# Mutating a minibinder against a Bacteroidales response regulator

The target is a response regulator from Bacteroidales, or possibly one domain of it.

Target sequence: MECDNSVNPVGNRPRLLVAEDNPSNYKLVEVLLRRDYDLLHAWNGKEAVALFSDSRPDLVLMDINMPVMDGYEALRGVREIAPDVPVIALTAYAFETDRQRMFQAGFNECLAKPLRADELRTRITALLSR

The binder is an 85-residue minibinder.

Starting binder sequence: SSSVEEELKALIKVLARLLKPLAKDPEHRDKVEFIEELIEENDLDITDLRELIELLYYQIRQAERERKRRRRRRRRRKHRRRKRR

The predicted pose of the binder on its target:
């Protein structure tokens, strides 16, 4: 029987990977979430895939528009490693067609910028409780 | 107890004062609203409040720099257009 070392069954908080290239945006997310979660920060999509491979976080917050490697490319990299990990897209576009495209690409949820603190917390909790 | 609570109240007042100029700038209104939600809906500690204050000082400086750059750019465009016409 294979053991999954990325699982933290007792006493550990869920680990979130946040892929965000703007340091001010990341700080706001950090202040909101660090009390309840362990946070990993990626500055671009390439780092997001590398950190995901090394740490196997329980959920990913993925900015779509990142330098070096965008969020769609990074999602493909994450899905090659873990097909079922929850990934939330953070996007400037929230029209219905953009949402459908993101779900078809494999995102589990999408949140429109500008982000609202209550909505972000609620969506993370919902995906982790499933 | 009273010393920590007084420091928290003082930091919240500083934070509220710093939010006012950024709230008037459409480029930063979303961050202001996010921070207001954090303050209202979370038990922020002294470290959290100090980090948000540092963030706001940085944002205010960036807004001032961008305003000066826009004024210089508009003046340069007007000057160049007048010379070519």
């Amino acid at each position: 029987m294979e053991c999954d070392n990325s699982v933290n069954p007792v006493g550990n908080r869920p680990r979130l990977l946040v892929a965000e290239d703007n340091p001010s945006n990341y700080k706001l997310v950090e202040v909101l979430l660090r009390r309840d979660y362990d946070l990993l920060h990626a500055w671009n999509g390439k780092e997001a895939v590398a950190l995901f491979s090394d740490s196997r976080p329980d959920l990913v917050l993925m900015d779509i528009n990142m330098p070096v490697m965008d969020g769609y490319e990074a999602l493909r990299g994450v899905r090659e490693i873990a097909p079922d990990v929850p990934v939330i897209a953070l996007t400037a576009y929230a029209f219905e067609t953009d949402r459908q495209r993101m779900f078809q690409a494999g995102f589990n949820e999408c949140l429109a910028k500008p982000l609202r603190a209550d909505e972000l917390r609620t969506r993370i909790t919902a995906l982790l409780s499933r | 107890s009273s010393s920590v609570e007084e420091e928290l109240k003082a930091l919240i007042k500083v934070l509220a004062r710093l939010l006012k100029p950024l709230a008037k700038d459409p480029e930063h209104r979303d961050k202001v609203e996010f921070i207001e939600e954090l303050i209202e809906e979370n038990d922020l500690d002294i470290t959290d409040l100090r980090e948000l204050i540092e963030l706001l000082y940085y944002q205010i400086r960036q807004a001032e720099r961008e305003r000066k750059r826009r004024r210089r750019r508009r003046r340069r465009r007007k000057h160049r257009r007048r010379k070519r016409r």

The target site combines a helical stretch, S24 to R35, with a loop, K113 to R116, and the helix that follows. It offers nonpolar side chains (L28, V31, L32) alongside basic ones (K27, R34, R35, R116), and the binder meets it mainly with helices 2 and 3.

All structures and binding changes described here are a computational model's predictions, not observations. Each design is compared with the parent sequence, meaning the best one so far.

## L44→E + D48→I

This design is predicted to bind far worse, and no reliable complex emerges. In the parent sequence, binder D48 lies against target V31 and forms salt bridges with R34 and R35, while binder L44 only grazes V31 and R35. Isoleucine cannot pair with arginine, and glutamate puts a charge in place of a leucine that may support the binder's fold. Either could be responsible.

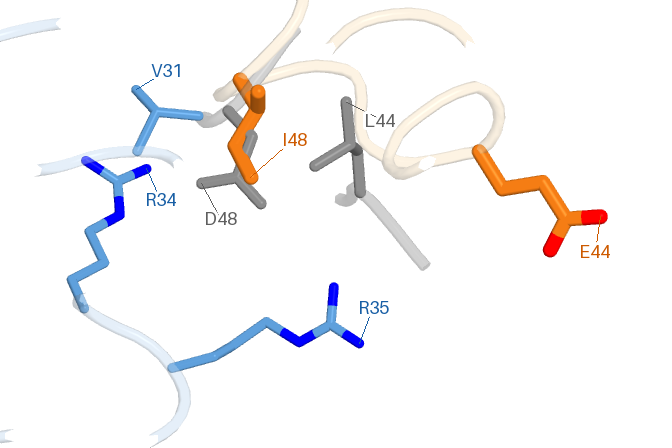
D48→I and L44→E near target V31, R34 and R35, with old side chains gray, new ones orange and target residues blue. The close-ups each come from a single predicted structure, whose polar contacts are dashed; the description keeps to bonds found in a majority of the models.

## D30→V + E51→Y

The pair is inferior by the score. Binder position 30 still touches target P114. The tyrosine rests against target V31 and R34 but gives up the glutamate's salt bridges to K27 and R34, a plausible cost. Binder Q59 also loses its hydrogen bond to target S24.

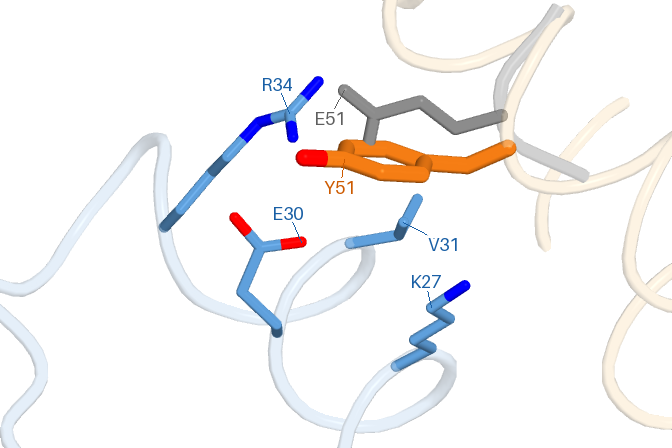
E51→Y beside target K27, E30, V31 and R34.

## D30→I + L52→M

The score is essentially unchanged, so the parent sequence stays. The isoleucine reaches target R116 as well as P114, and the flexible methionine extends beyond target V31 to K27 and L28. Polar contacts elsewhere are both made and broken, and the broader packing brings no net gain.

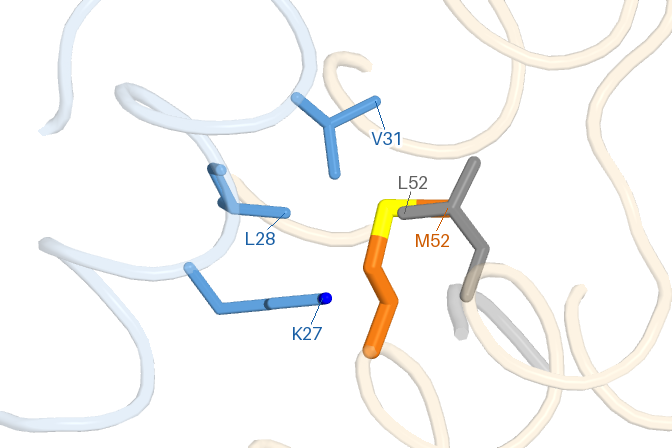
L52→M with target K27, L28 and V31.

## E37→S + D48→E

Predicted binding is better, and this becomes the parent sequence. The serine keeps the hydrogen bond to target A117's backbone and the contact with R116, suggesting that a small side chain suffices. The longer acid at binder position 48 retains target V31 and the R35 salt bridge, though not the bridge to R34. Binder K31 gains a hydrogen bond to target N25. Neither mutation can be credited separately.

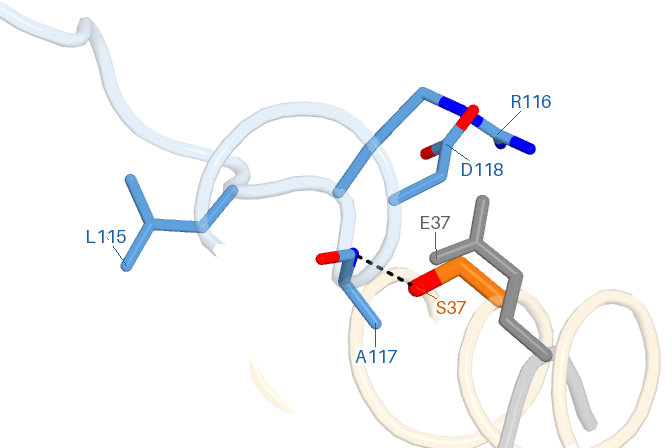
E37→S alongside target L115, R116, A117 and D118.

## E33→V + N42→V

This design is superior by the score, and both valines are carried forward. Binder position 33 keeps its contact with target P114 but drops a salt bridge to R116, while position 42 trades a hydrogen bond to target R121 for packing against R35. Meanwhile, binder E41 pairs with target R121 and binder E48 with target R34, and unfavorable like-charge encounters ease. The gain may come partly from these neighbors.

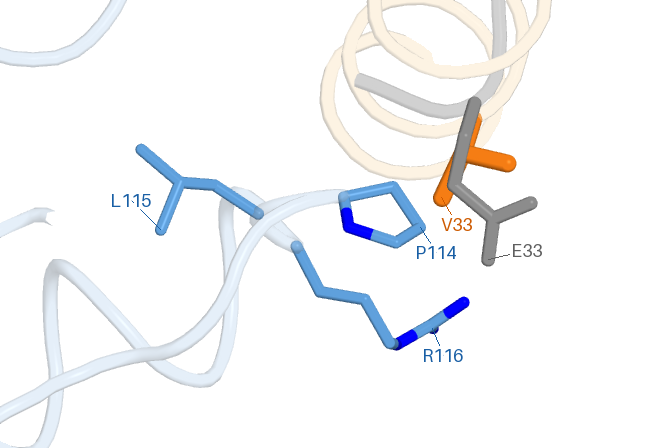
E33→V next to target P114, L115 and R116.

## D30→E

The score holds about level, and the mutation is not kept. The longer acid touches target K113 in addition to P114 but forms no salt bridge with the lysine, which may be why the extra reach earns nothing.

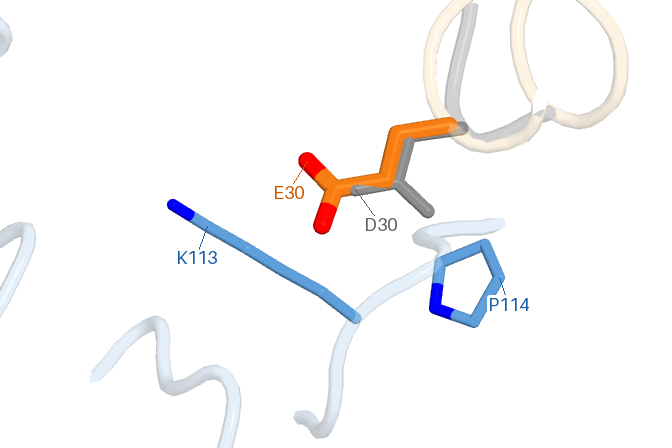
D30→E with target K113 and P114.

## F34→W + E41→Q

Binding is predicted to be much worse. Binder F34 sits among target L28, L32, L115, R116, A117 and L120. Tryptophan hydrogen-bonds to L28's backbone and reaches V29 but leaves R116 and A117, as though the larger ring must sit differently. The glutamine gains a hydrogen bond to target D118's backbone but forfeits the R121 salt bridge, and binder L38 loses target V31. Both mutations may contribute.

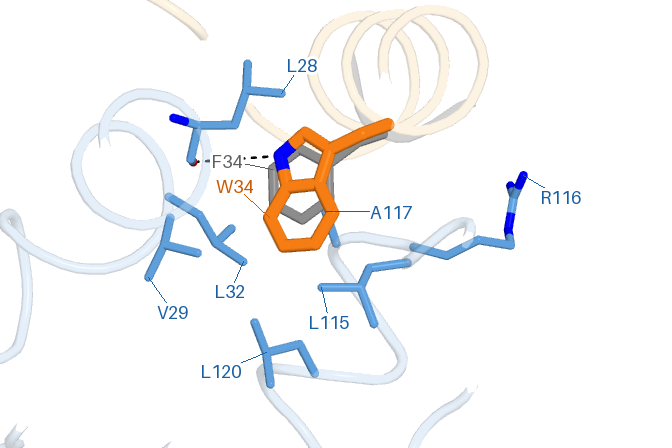
F34→W among target L28, V29, L32, L115, R116, A117 and L120.

## V33→L + E48→Q

Predicted binding stays about the same, and neither mutation is retained. Leucine touches target P114 as valine did. Glutamine loses the salt bridges to target R34 and R35, but stays against V31 and hydrogen-bonds to its backbone. A charge at binder position 48 therefore seems dispensable when a similarly shaped polar residue takes over.

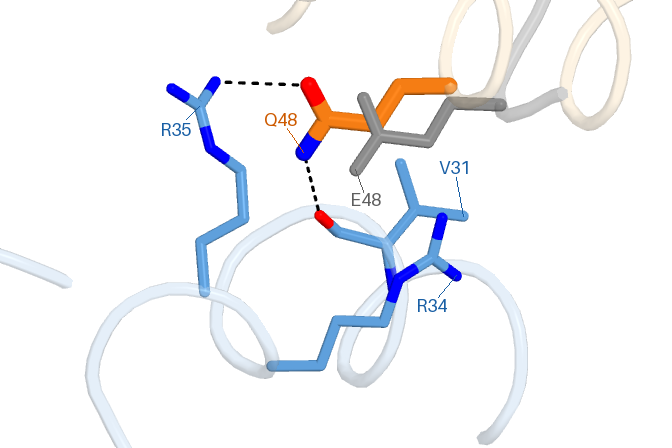
E48→Q beside target V31, R34 and R35.

## V33→F + E48→Y

By the score, this pair is far inferior. The phenylalanine spreads from target P114 to L115 and R116. The tyrosine touches only target R35, abandoning V31 and the salt bridges. Binder F34 loses target L32, and binder E51 loses its bridge to target K27, suggesting that one or both rings push the binder out of register.

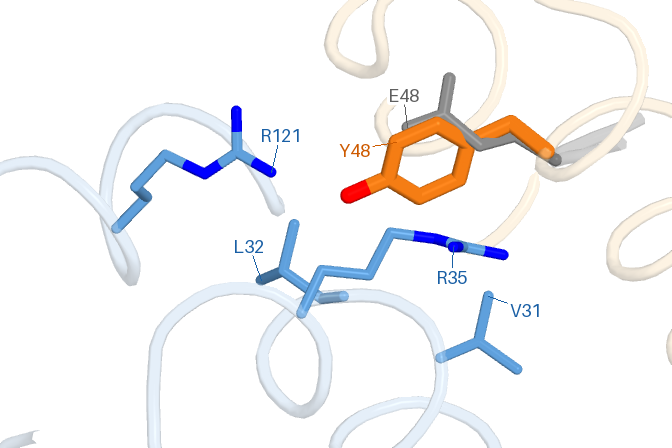
E48→Y with target V31, L32, R35 and R121, the old binder laid onto the new pose.

## V33→S + E51→F

The model predicts worse binding. Serine still touches target P114, while phenylalanine lies against target K27 and V31 without the salt bridges to K27 and R34. This echoes the earlier tyrosine and hints that binder position 51 favors an acid, although both aromatics arrive with a second mutation.

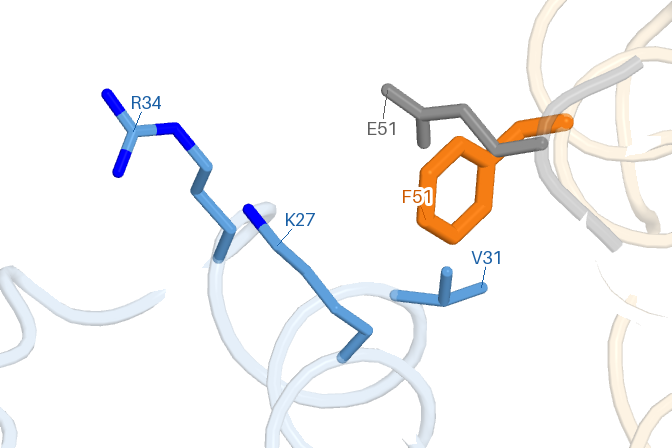
E51→F near target K27, V31 and R34.

## R29→T + L55→Y

The design roughly ties with the parent sequence, which stays. Threonine lacks the arginine's contact with target P114. Tyrosine keeps the leucine's contacts with target S24, K27 and L28 and adds a hydrogen bond to S24's backbone. There appears to be room for a ring here, but the pair brings no net benefit.

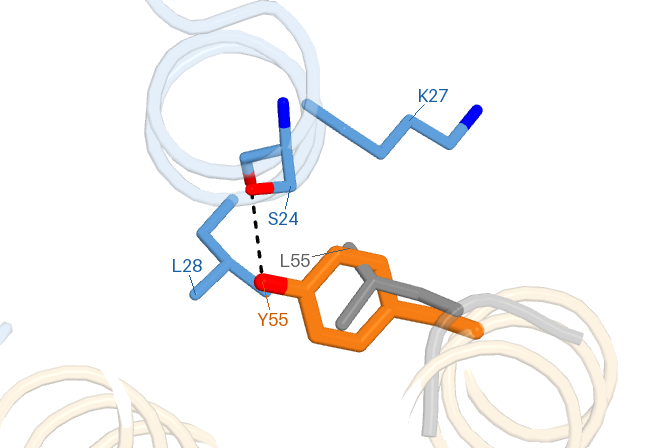
L55→Y against target S24, K27 and L28.

## F34→I + L44→T

This pair is predicted to bind far worse, and the model cannot place the binder with confidence. The smaller, branched isoleucine may underfill the target hollow that binder F34 occupies between L28, L32 and L115. Yet binder L44, despite its faint target contact, is also replaced in the earlier design that loses its pose, so the cause remains ambiguous.

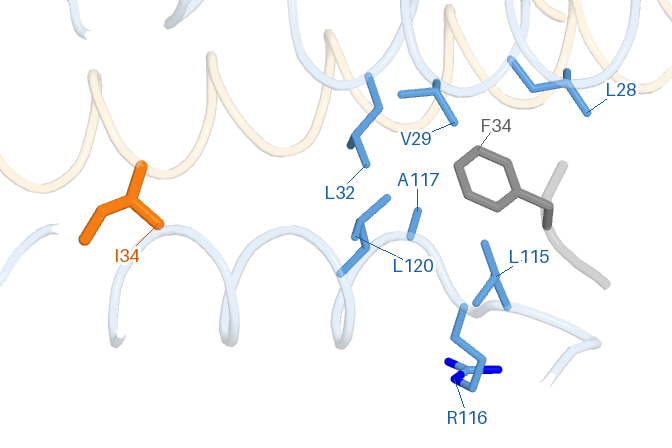
F34→I amid target L28, V29, L32, L115, R116, A117 and L120, the variant laid onto the earlier design's pose.

## S37→Q + V42→W

The result is greatly inferior by the score. Glutamine still touches target R116 but loses the hydrogen bond to A117's backbone, which both serine and glutamate make. Tryptophan leaves target R35 for L32, A117 and R121. Binder F34 and L38 each lose contacts, so the added bulk may be prying the central packing apart.

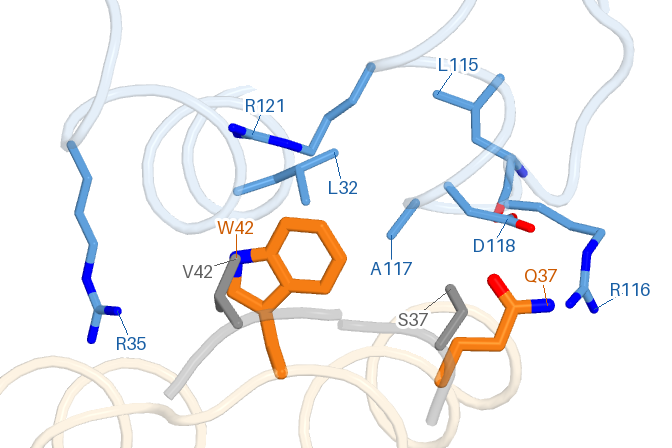
S37→Q and V42→W with target L32, R35, L115, R116, A117, D118 and R121.

## E51→D

The score scarcely moves, and the parent sequence keeps its glutamate. Aspartate preserves the salt bridges to target K27 and R34. Set beside the aromatic designs, this suggests that charge matters more than length at binder position 51.

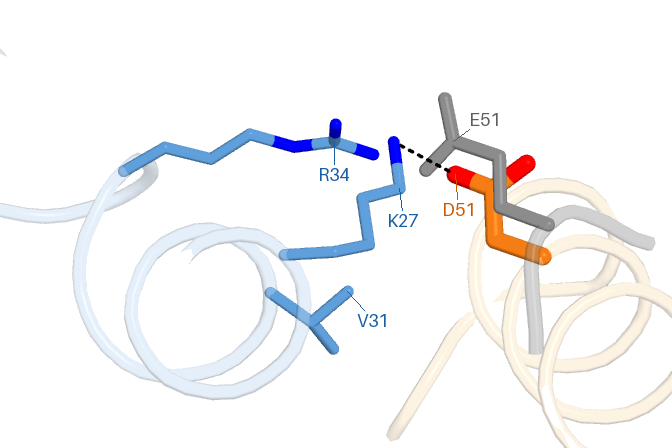
E51→D beside target K27, V31 and R34.

## L38→M

This single mutation is predicted to bind better and joins the parent sequence. Methionine keeps the leucine's contacts with target V31 and L32 but not A117. Binder D30 gains target K113, while binder E41 exchanges its salt bridge with target R121 for a hydrogen bond to D118's backbone. These contacts do not clearly explain the gain; the unbranched side chain may simply fit more comfortably.

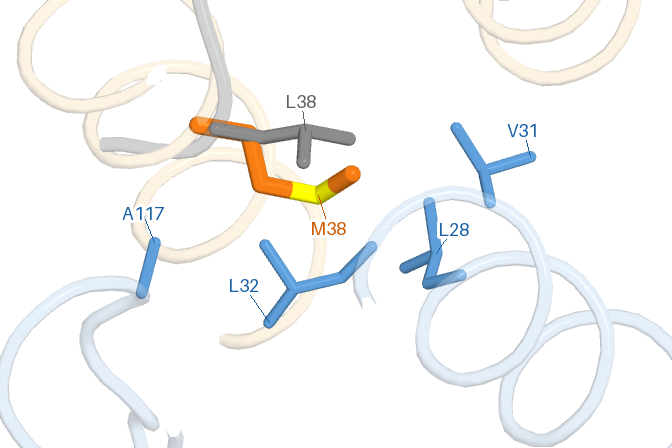
L38→M with target L28, V31, L32 and A117.

## K31→Q + D45→T

Predicted binding is little changed, and the mutations are not adopted. Glutamine keeps the lysine's hydrogen bond to target N25 and contact with L28 but lets go of S24, which binder Q59 now hydrogen-bonds, perhaps compensating. Binder D45 by now only brushes target R35, so little is lost when threonine makes no lasting contact.

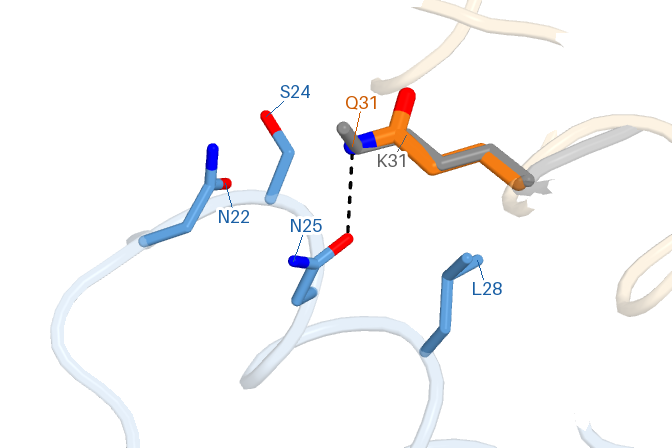
K31→Q near target N22, S24, N25 and L28.

## The best design

The best design carries E33→V + E37→S + L38→M + N42→V + D48→E. It is far superior to the starting binder by the score, and its interface is predicted with confidence.

Final binder sequence: SSSVEEELKALIKVLARLLKPLAKDPEHRDKVVFIESMIEEVDLDITELRELIELLYYQIRQAERERKRRRRRRRRRKHRRRKRR

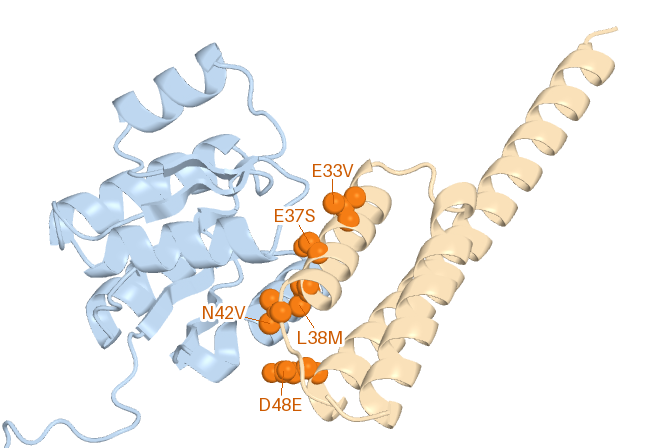
The whole final complex, with the target pale blue, the binder pale orange and side chains that differ from the start as orange spheres.

## What this target wants

The predictions favor a closely fitted nonpolar center. Binder F34 sits between target L28, L32 and the loop around L115, while binder I35, M38, L52 and L55 cover the target's L28, V31 and L32. Methionine over leucine at binder position 38 is the only improvement traced to a single mutation.

Around that center, the model favors polar side chains that complement the basic rim. Binder position 51 suits either acid, facing target K27 and R34, and position 48 suits glutamate or glutamine beside target V31 and R35. Binder S37 hydrogen-bonds to target A117's backbone, binder E40 and E41 pair with target R116, and binder E27 and K31 hydrogen-bond around target N25. Compact valines serve at binder positions 33 and 42, while position 30 appears tolerant.

The predictions argue against replacing binder F34 or L44, and against aromatic rings at binder positions 33, 42, 48 and 51. These warnings all rest on paired mutations, so each points to a risk without isolating a cause.